# A nanobody on the helix, strand and loop of an ACT domain protein

The nanobody covered a charged helix, the neighbouring strand and a long loop on an ACT domain-containing protein from Bacteroidota. All structures and outcomes here were computed, with each effect judged by comparing predicted interfaces, and nothing was measured.

Target: MVRIIAIRVIDRIKESGHTQKVLSKHSAIIKSRLGFHELNEDKCSREAYILLHLKNDELGEKNLMEDLDKIYGIEIKRMNPGERTGQPGTIPAGSTVAVAGLIIKNRSEIISEVQKVLTSFGCTIRTRLGINQELNGEEMGLILLELIGDNSEMNKLIQRLNDLGDVSVRTITFG

Starting nanobody: EVQLVESGGGVVQPGGSLRLSCVASRIFGRHLQMAWYRQTPGNQRDWLATIDSGGNTYYADSVKGRFTVSRDNAKNTVYLQMNSLRPEDTALYYCRDYIRDYWGQGTLVTVSS

The predicted pose of the binder on its target:
């Protein structure tokens, strides 16, 4: 299972780096870590956002979550790209932060179609991270997207990706 | 350690209603992303509904308009109100703490005439 966690630190000055200490303590189960900003770039101040891609370590994840649950002033959300059934990705009106995640098969025609869609929405994507991922013994591509701009454009991108078939987009939003 | 306990399952006639409850062993806090699933024999669990910390709700097409997810944070409880039940809704119903990936043990719903 692909495990993606996003953390919103409401006031990083008051939080005094406690989240970073917890993440350092649990670094062994973190595959990837990305800091990102609000959709409104002129307001980057005391809030901080962290995206985590975790290893498949159920006990390690439970221990991380127990430590994170003790931290005051953070908000945690999860998505599981590639899960057979689940909440489809959408960007609610009023969202100030949006991240999308999708799993694609490692086949050239699927990869090419996804690349075309992402290119068409280049102004809607601030950051793109592509990660090799093994799922049930099969090599897959995990794509994580930090979205920017109009929520309506973000939802158009999500719809275009979902329309490709065999691709199901998941999202995390804060607002 | 969080434990989730579902309740409210039972036998009901087609067209009837049931309200399922999912009680957590400790306070959800601000990190709430709770989901309902169901499973028929020989099949995998299927997602039905989600409620998040902002109060947003999401539904699978098969239950939209008939099922409503809600919460009571004071009681550490998430509900699934099921209306207009059909025989195909017969299943074992699970709640899931989606953030922490805990599952309940399930409550059985049987819809039969």
């Amino acid at each position: 299972m692909v495990r993606i966690i996003a953390i919103r630190v409401i006031d990083r000055i008051k939080e005094s780096g406690h989240t970073q200490k917890v993440l350092s303590k649990h670094s062994a189960i973190i595959k990837s870590r990305l800091g990102f900003h609000e959709l409104n770039e002129d307001k980057c101040s005391r809030e901080a956002y962290i995206l985590l891609h975790l290893k498949n370590d159920e006990l390690g994840e439970k221990n991380l979550m127990e430590d994170l649950d003790k931290i005051y002033g953070i908000e945690i959300k999860r998505m599981n790209p590639g899960e057979r059934t689940g909440q489809p990705g959408t960007i609610p009106a009023g969202s100030t932060v949006a991240v999308a995640g999708l799993i694609i098969k490692n086949r050239s025609e699927i990869i090419s179609e996804v690349q075309k869609v992402l290119t068409s929405f280049g102004c809607t994507i601030r950051t793109r991270l592509g990660i090799n991922q093994e799922l049930n013994g099969e090599e897959m591509g995990l794509i994580l997207l930090e979205l920017i701009g109009d929520n309506s454009e973000m939802n158009k991108l999500i719809q275009r990706l979902n329309d490709l078939g065999d691709v199901s987009v998941r999202t995390i939003t804060f607002g | 350690e969080v434990q989730l306990v579902e309740s409210g399952g039972g036998v009901v006639q087609p067209g009837g209603s049931l309200r399922l409850s999912c009680v957590a062993s400790r306070i959800f806090g601000r990190h709430l992303q709770m989901a309902w699933y169901r499973q028929t024999p020989g099949n995998q669990r299927d997602w039905l509904a989600t409620i998040d910390s902002g109060g947003n709700t999401y539904y699978a097409d098969s239950v939209k308009g008939r099922f409503t997810v809600s919460r009571d944070n004071a009681k550490n409880t998430v509900y699934l109100q099921m209306n207009s039940l059909r025989p195909e809704d017969t299943a074992l119903y699970y709640c899931r703490d989606y953030i922490r990936d805990y599952w309940g043990q399930g409550t059985l719903v049987t819809v039969s005439s």

Numbering runs sequentially along each chain, without an antibody scheme. At the start, the binder's CDR1 and CDR3 met the target's helix around Asp69 and its strand, Ile74 to Arg78. CDR2 and the framework lay along the loop that follows.

## The CDRs across the site

Relative to the starting design, the first running best, Y58F + R96G + Y102R was predicted to weaken the association greatly. No reliable pose emerged. Binder Tyr58 and Tyr102 had rested on target Gln87 and Lys62, and Arg96 had paired with Glu83. Glycine cannot keep that salt bridge, though no single mutation could be blamed.

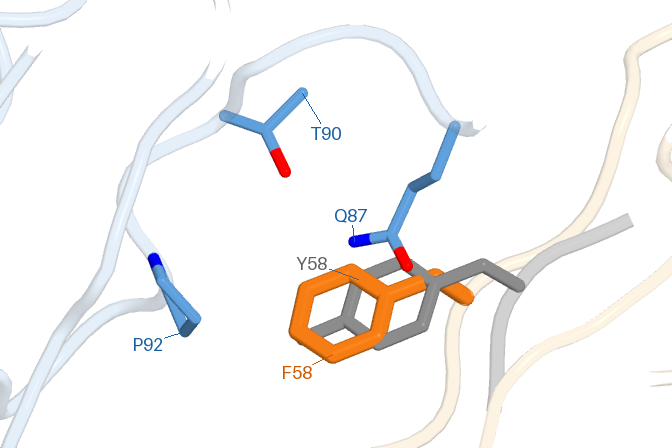
Y58F near Gln87, Thr90 and Pro92, with the old side chain gray, the new one orange and target residues blue. Dashes in these pictures mark polar contacts in a single prediction; the description keeps to bonds found in a majority of the models.

Predicted affinity for R30I + H31K + R100N was badly compromised, and the model could not place the binder confidently. The variant replaced Arg30 against target Tyr72, His31 on the strand and Arg100 opposite Asp69, so several supports may have gone at once.

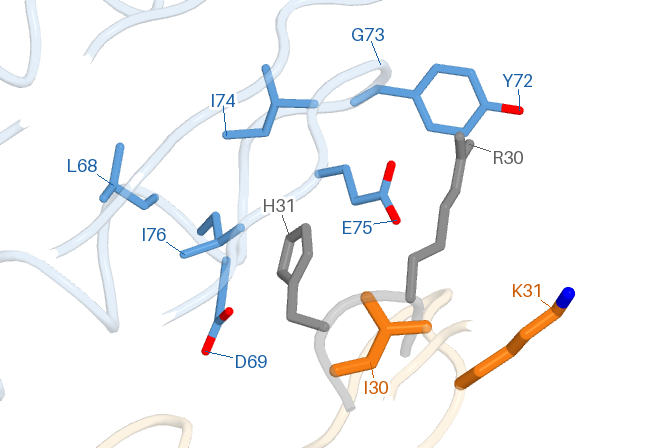
R30I + H31K, laid onto the earlier pose, near target Asp69, Tyr72 and Ile76.

The R100M + D101I + Y102F variant was expected to bind far less strongly than the running best, again with no dependable pose. It removed the charges behind the binder's salt bridges to target Asp69 and Arg3, which may have mattered in combination.

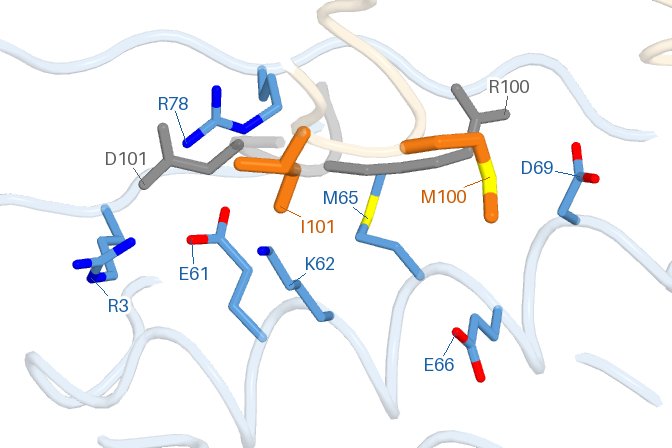
D101I + R100M near target Arg3, Lys62, Asp69 and Arg78.

Y58N probably bound worse, according to the prediction. The CDR2 asparagine still touched target Gln87 and added a hydrogen bond to Thr90, while framework Arg45 and Trp47 lost bonds to the loop. These mixed changes did not clearly explain the decline.

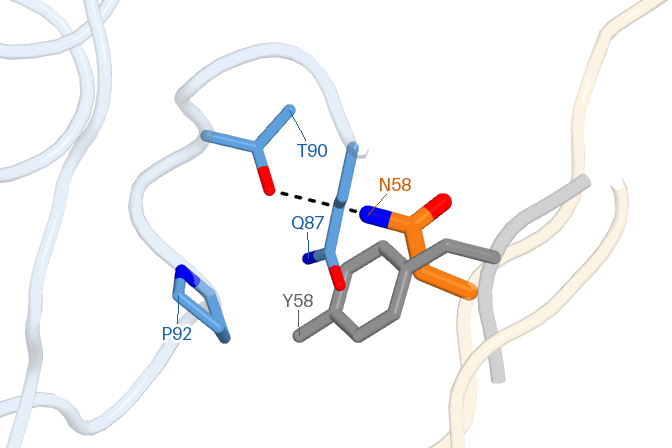
Y58N beside target Gln87, Thr90 and Pro92.

R26K + Y98N + R100K sharply weakened the modelled association. Position 26 made no lasting contact, and Lys100 kept the salt bridge to target Asp69. Asn98, however, lost the tyrosine's packing and its bonds to target Asn80 and Glu83, making it the likeliest culprit.

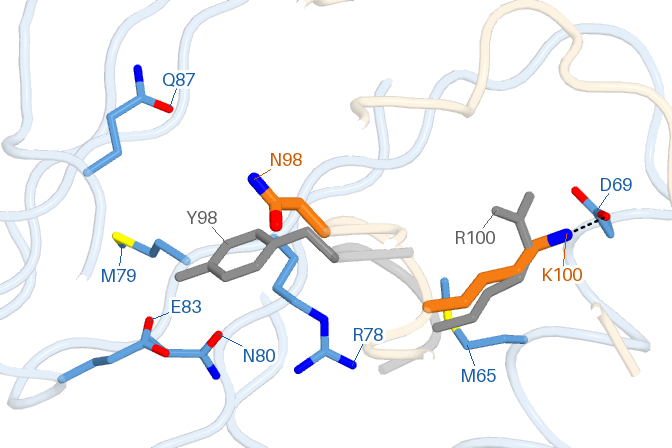
Y98N + R100K near target Asp69, Arg78, Asn80 and Glu83.

## The edges of the strand and loop

R30L left predicted affinity about unaltered. The CDR1 arginine had leaned on target Tyr72, whereas leucine only grazed Ile74 to Ile76, suggesting that the original packing contributed little.

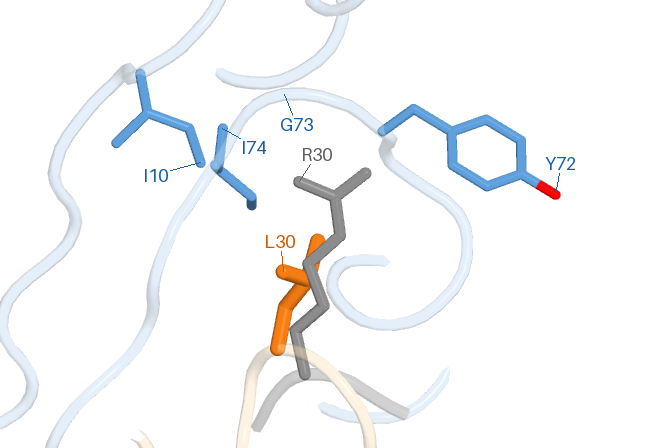
R30L near target Tyr72, Gly73 and Ile74.

The D101T variant was computed to bind about as strongly as the running best. In CDR3, threonine gave up the salt bridge to target Arg3 and just brushed Arg78. That ion pair appeared dispensable, perhaps because water competes well for surface charges.

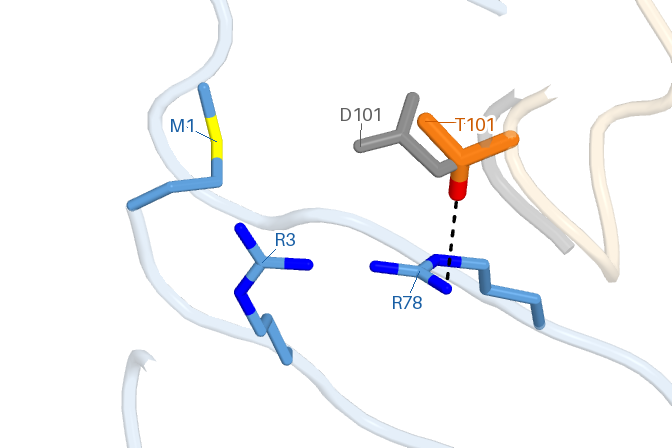
D101T near target Met1, Arg3 and Arg78.

H31Y was predicted to bind much the same. Tyrosine stayed against target Ile74, Glu75 and Ile76 but lost the histidine's contact with Asp69 and its bond to the Ile76 backbone. The larger ring may have compensated through packing.

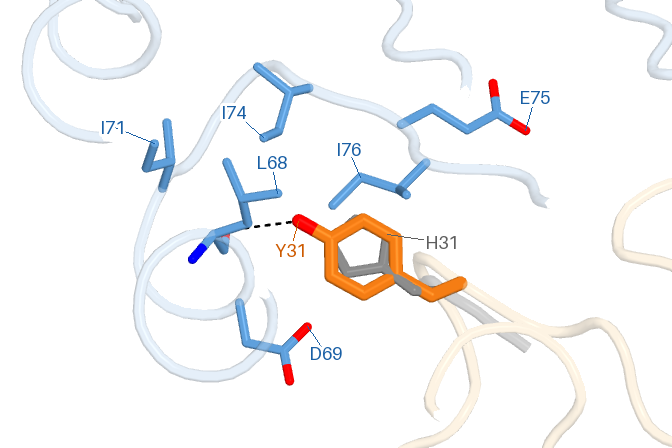
H31Y beside target Asp69, Ile74, Glu75 and Ile76.

F28L + L32R + G54D did not appreciably alter the modelled association. Binder positions 28 and 32 had no persistent target contact before or after. In CDR2, Asp54 gained a salt bridge to target Lys77 but sat near Glu75, so attraction and repulsion may have cancelled.

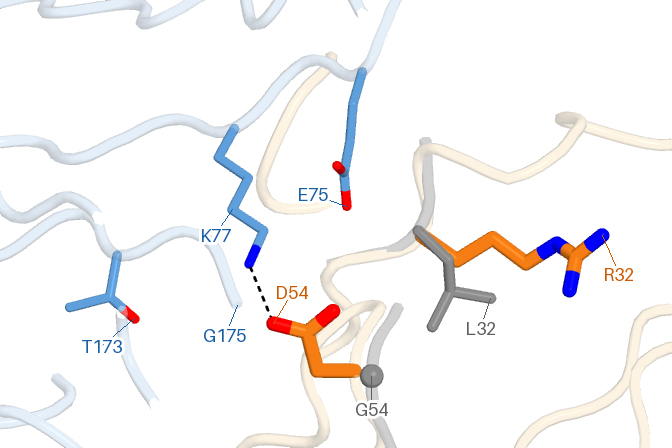
G54D + L32R with target Glu75 and Lys77.

For Y58P, predicted affinity was essentially unchanged. Proline scarcely reached target Gln87, and the framework traded its bonds to Arg84 for backbone bonds to Thr85. The binder's aromatic ring seemed unnecessary, and this loop seemed to accept more than one arrangement.

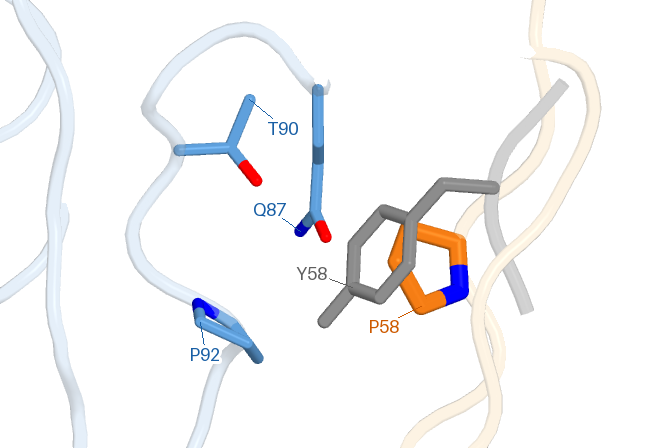
Y58P near target Gln87, Thr90 and Pro92.

## Along the helix and strand

The H31R + Y98V + R100Y variant was expected to bind far less strongly, and no convincing pose was found. It replaced side chains that had bonded to target Ile76, Asn80, Glu83 and Asp69, and their separate effects could not be untangled.

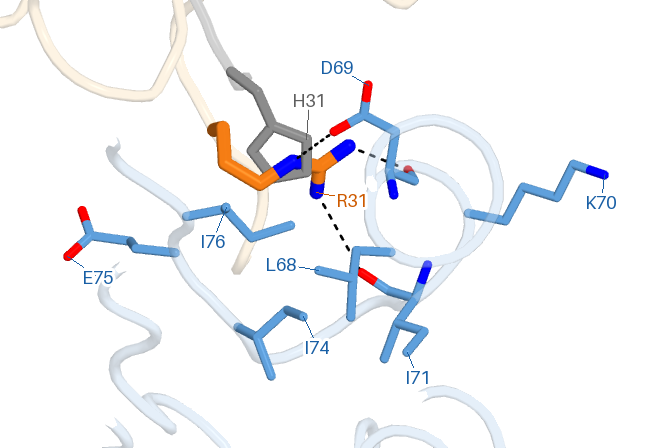
H31R near target Asp69 and Ile74 to Ile76.

Y58L + D101I + Y102V probably bound better, by the prediction, and became the running best. Leu58 packed against target Gln87 and Thr90, while Val102 let go of Lys62. Ile101 exchanged the Arg3 salt bridge for contact with target Glu58, Glu61, Lys62 and Arg78, whose side chains have carbon stems that can cradle a hydrophobic group. The CDR1 backbone also gained bonds to Asp69.

Ile101 was a plausible contributor, but it was not isolated, and it had fared very differently alongside R100M + Y102F.

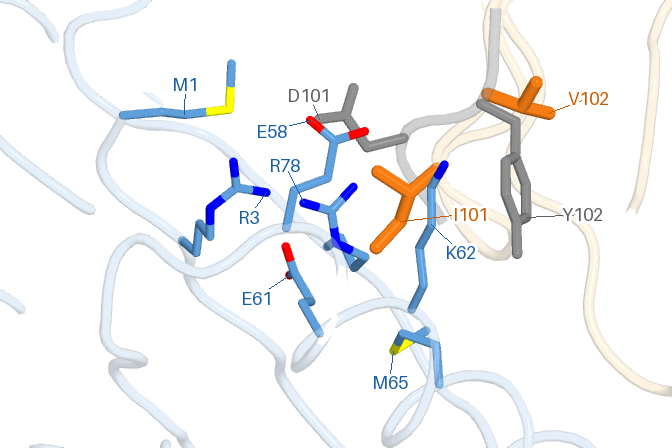
D101I + Y102V near target Glu58, Glu61, Lys62 and Arg78.

Relative to this new running best, I99L weakened the predicted association. The CDR3 leucine kept contact with target Met65 and added Ile76 and Lys77, yet CDR1 lost its backbone bonds to Asp69. Moving the side chain's branch point may have shifted the neighbouring loop.

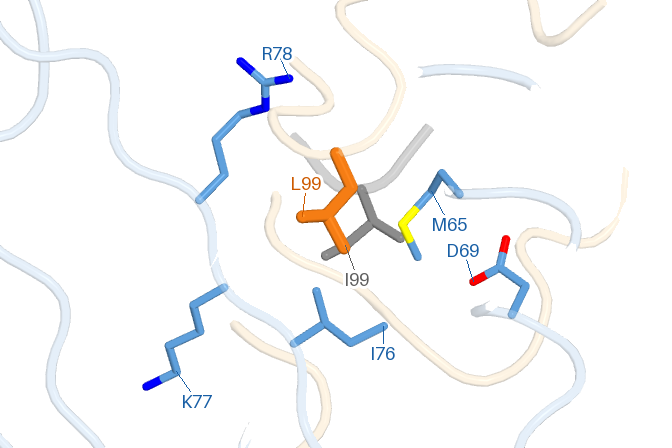
I99L near target Met65, Ile76 and Lys77.

Modelled affinity fell heavily with Y98W + I101D + V102Y. Trp98 kept the backbone bond to target Arg78, and Tyr102 returned to Lys62. Asp101 paired with Arg78 but gave up the isoleucine's helix packing and approached the like-charged Glu58. That exchange could have been costly, although the bulkier tryptophan might share the blame.

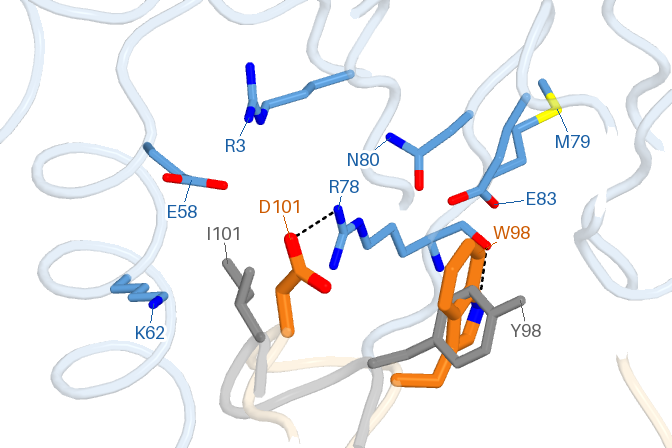
I101D + Y98W near target Glu58, Lys62, Arg78 and Asn80.

The L58V + R96Y + Y98R variant was predicted to bind less strongly than the running best. Val58 hardly touched target Gln87, and Tyr96 swapped the arginine's bonds to Asn80 and Glu83 for one to Arg78. Arg98 put a positive charge beside that same target arginine. Any of these could have contributed.

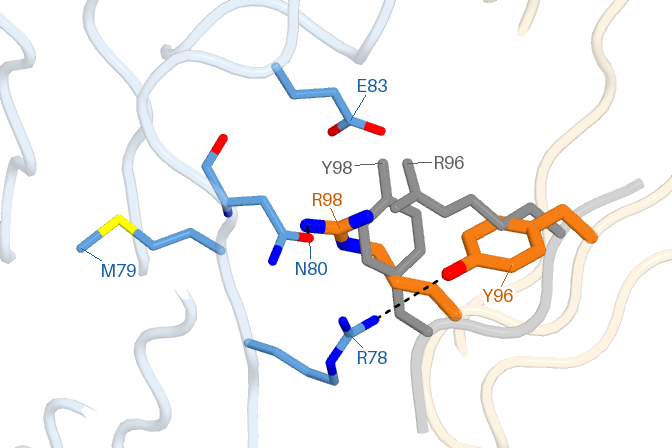
Y98R + R96Y near target Arg78, Asn80 and Glu83.

Y98D probably bound far worse, as modelled. The backbone bond to target Arg78, the tyrosine's only steady contact in the running best, survived, but CDR1 lost its backbone bonds to Asp69. The local contacts did not explain so large a drop. Tyrosine may have helped hold the binder's loops in shape.

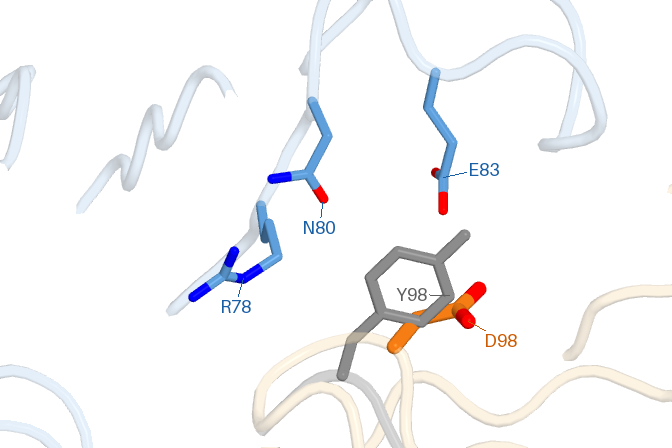
Y98D near target Arg78, Asn80 and Glu83.

H31N strengthened the predicted association and was carried forward. Histidine had spread over target Asp69 and Ile74 to Ile76. Asparagine kept the backbone bond to Asp69 and added side-chain hydrogen bonds to Asp69 and the Ile76 backbone, while binder Arg30 gained contacts with Lys70 and Ile71. The compact amide seemed well sized to link helix and strand.

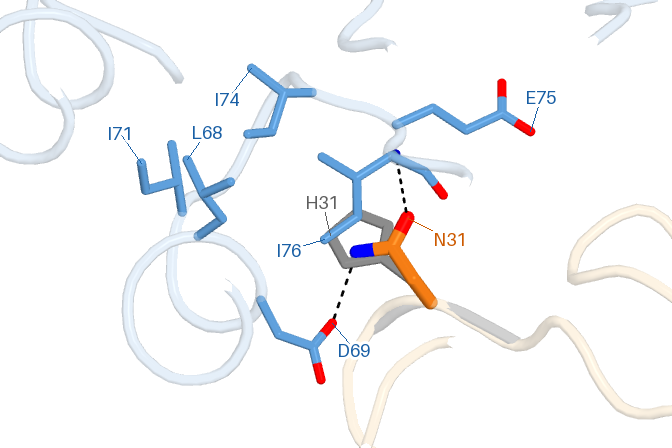
H31N beside target Asp69, Ile74 and Ile76.

Predicted affinity for I101L was compromised. Leucine kept target Glu61 and Arg78 and reached Met65, but left Glu58 and Lys62. CDR1 again lost its backbone bonds to Asp69, although binder Arg100 regained its salt bridge there. Since the two side chains are isomers, shape evidently mattered as well as hydrophobicity.

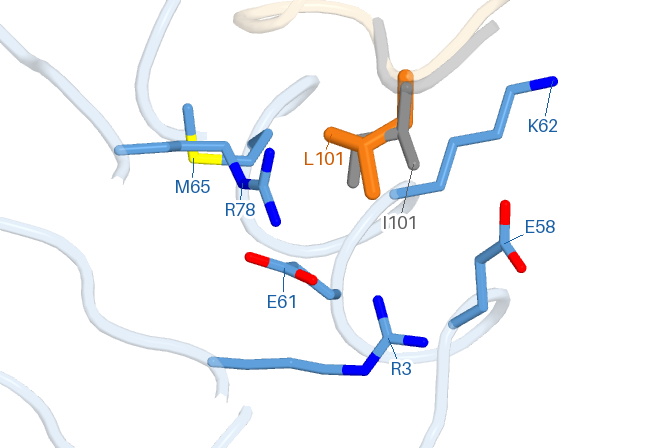
I101L near target Glu58, Glu61, Lys62, Met65 and Arg78.

## What this target wants from a binder

The best design overall carried H31N + Y58L + D101I + Y102V. It had a confidently modelled interface and was predicted to bind far better than the start.

Final nanobody: EVQLVESGGGVVQPGGSLRLSCVASRIFGRNLQMAWYRQTPGNQRDWLATIDSGGNTLYADSVKGRFTVSRDNAKNTVYLQMNSLRPEDTALYYCRDYIRIVWGQGTLVTVSS

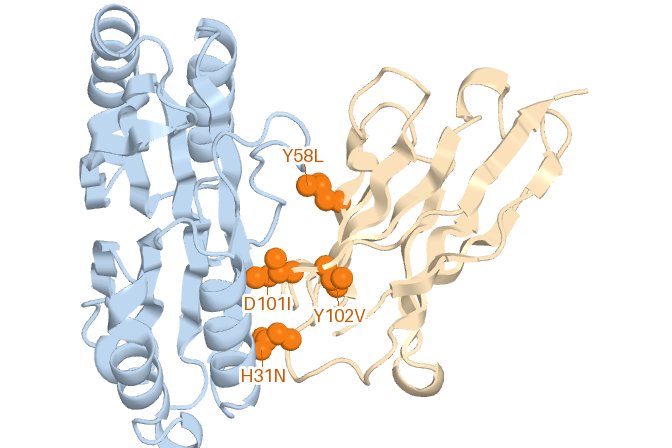
The final complex, with the target pale blue, the binder pale orange and the mutated side chains as orange spheres.

The predictions favored a small amide at binder position 31, bonding to target Asp69 and the Ile76 backbone. They preferred isoleucine to leucine at both 99, against target Met65 and Ile76, and 101, among the stems of Glu58, Glu61, Lys62 and Arg78. They also favored keeping Tyr98, since every variant that replaced it fared worse, though only aspartate was tried alone.

Along the target loop, the best model had binder Arg96 paired with Glu83, and Trp47 and Leu58 packed around Gln87. The evidence for arginine at 96 and leucine at 58 came only from combined mutations.

The predictions argued against aspartate at 98, asparagine at 58, and changes that pulled the CDR1 backbone off target Asp69. Added contacts or salt bridges alone were a poor guide to predicted binding.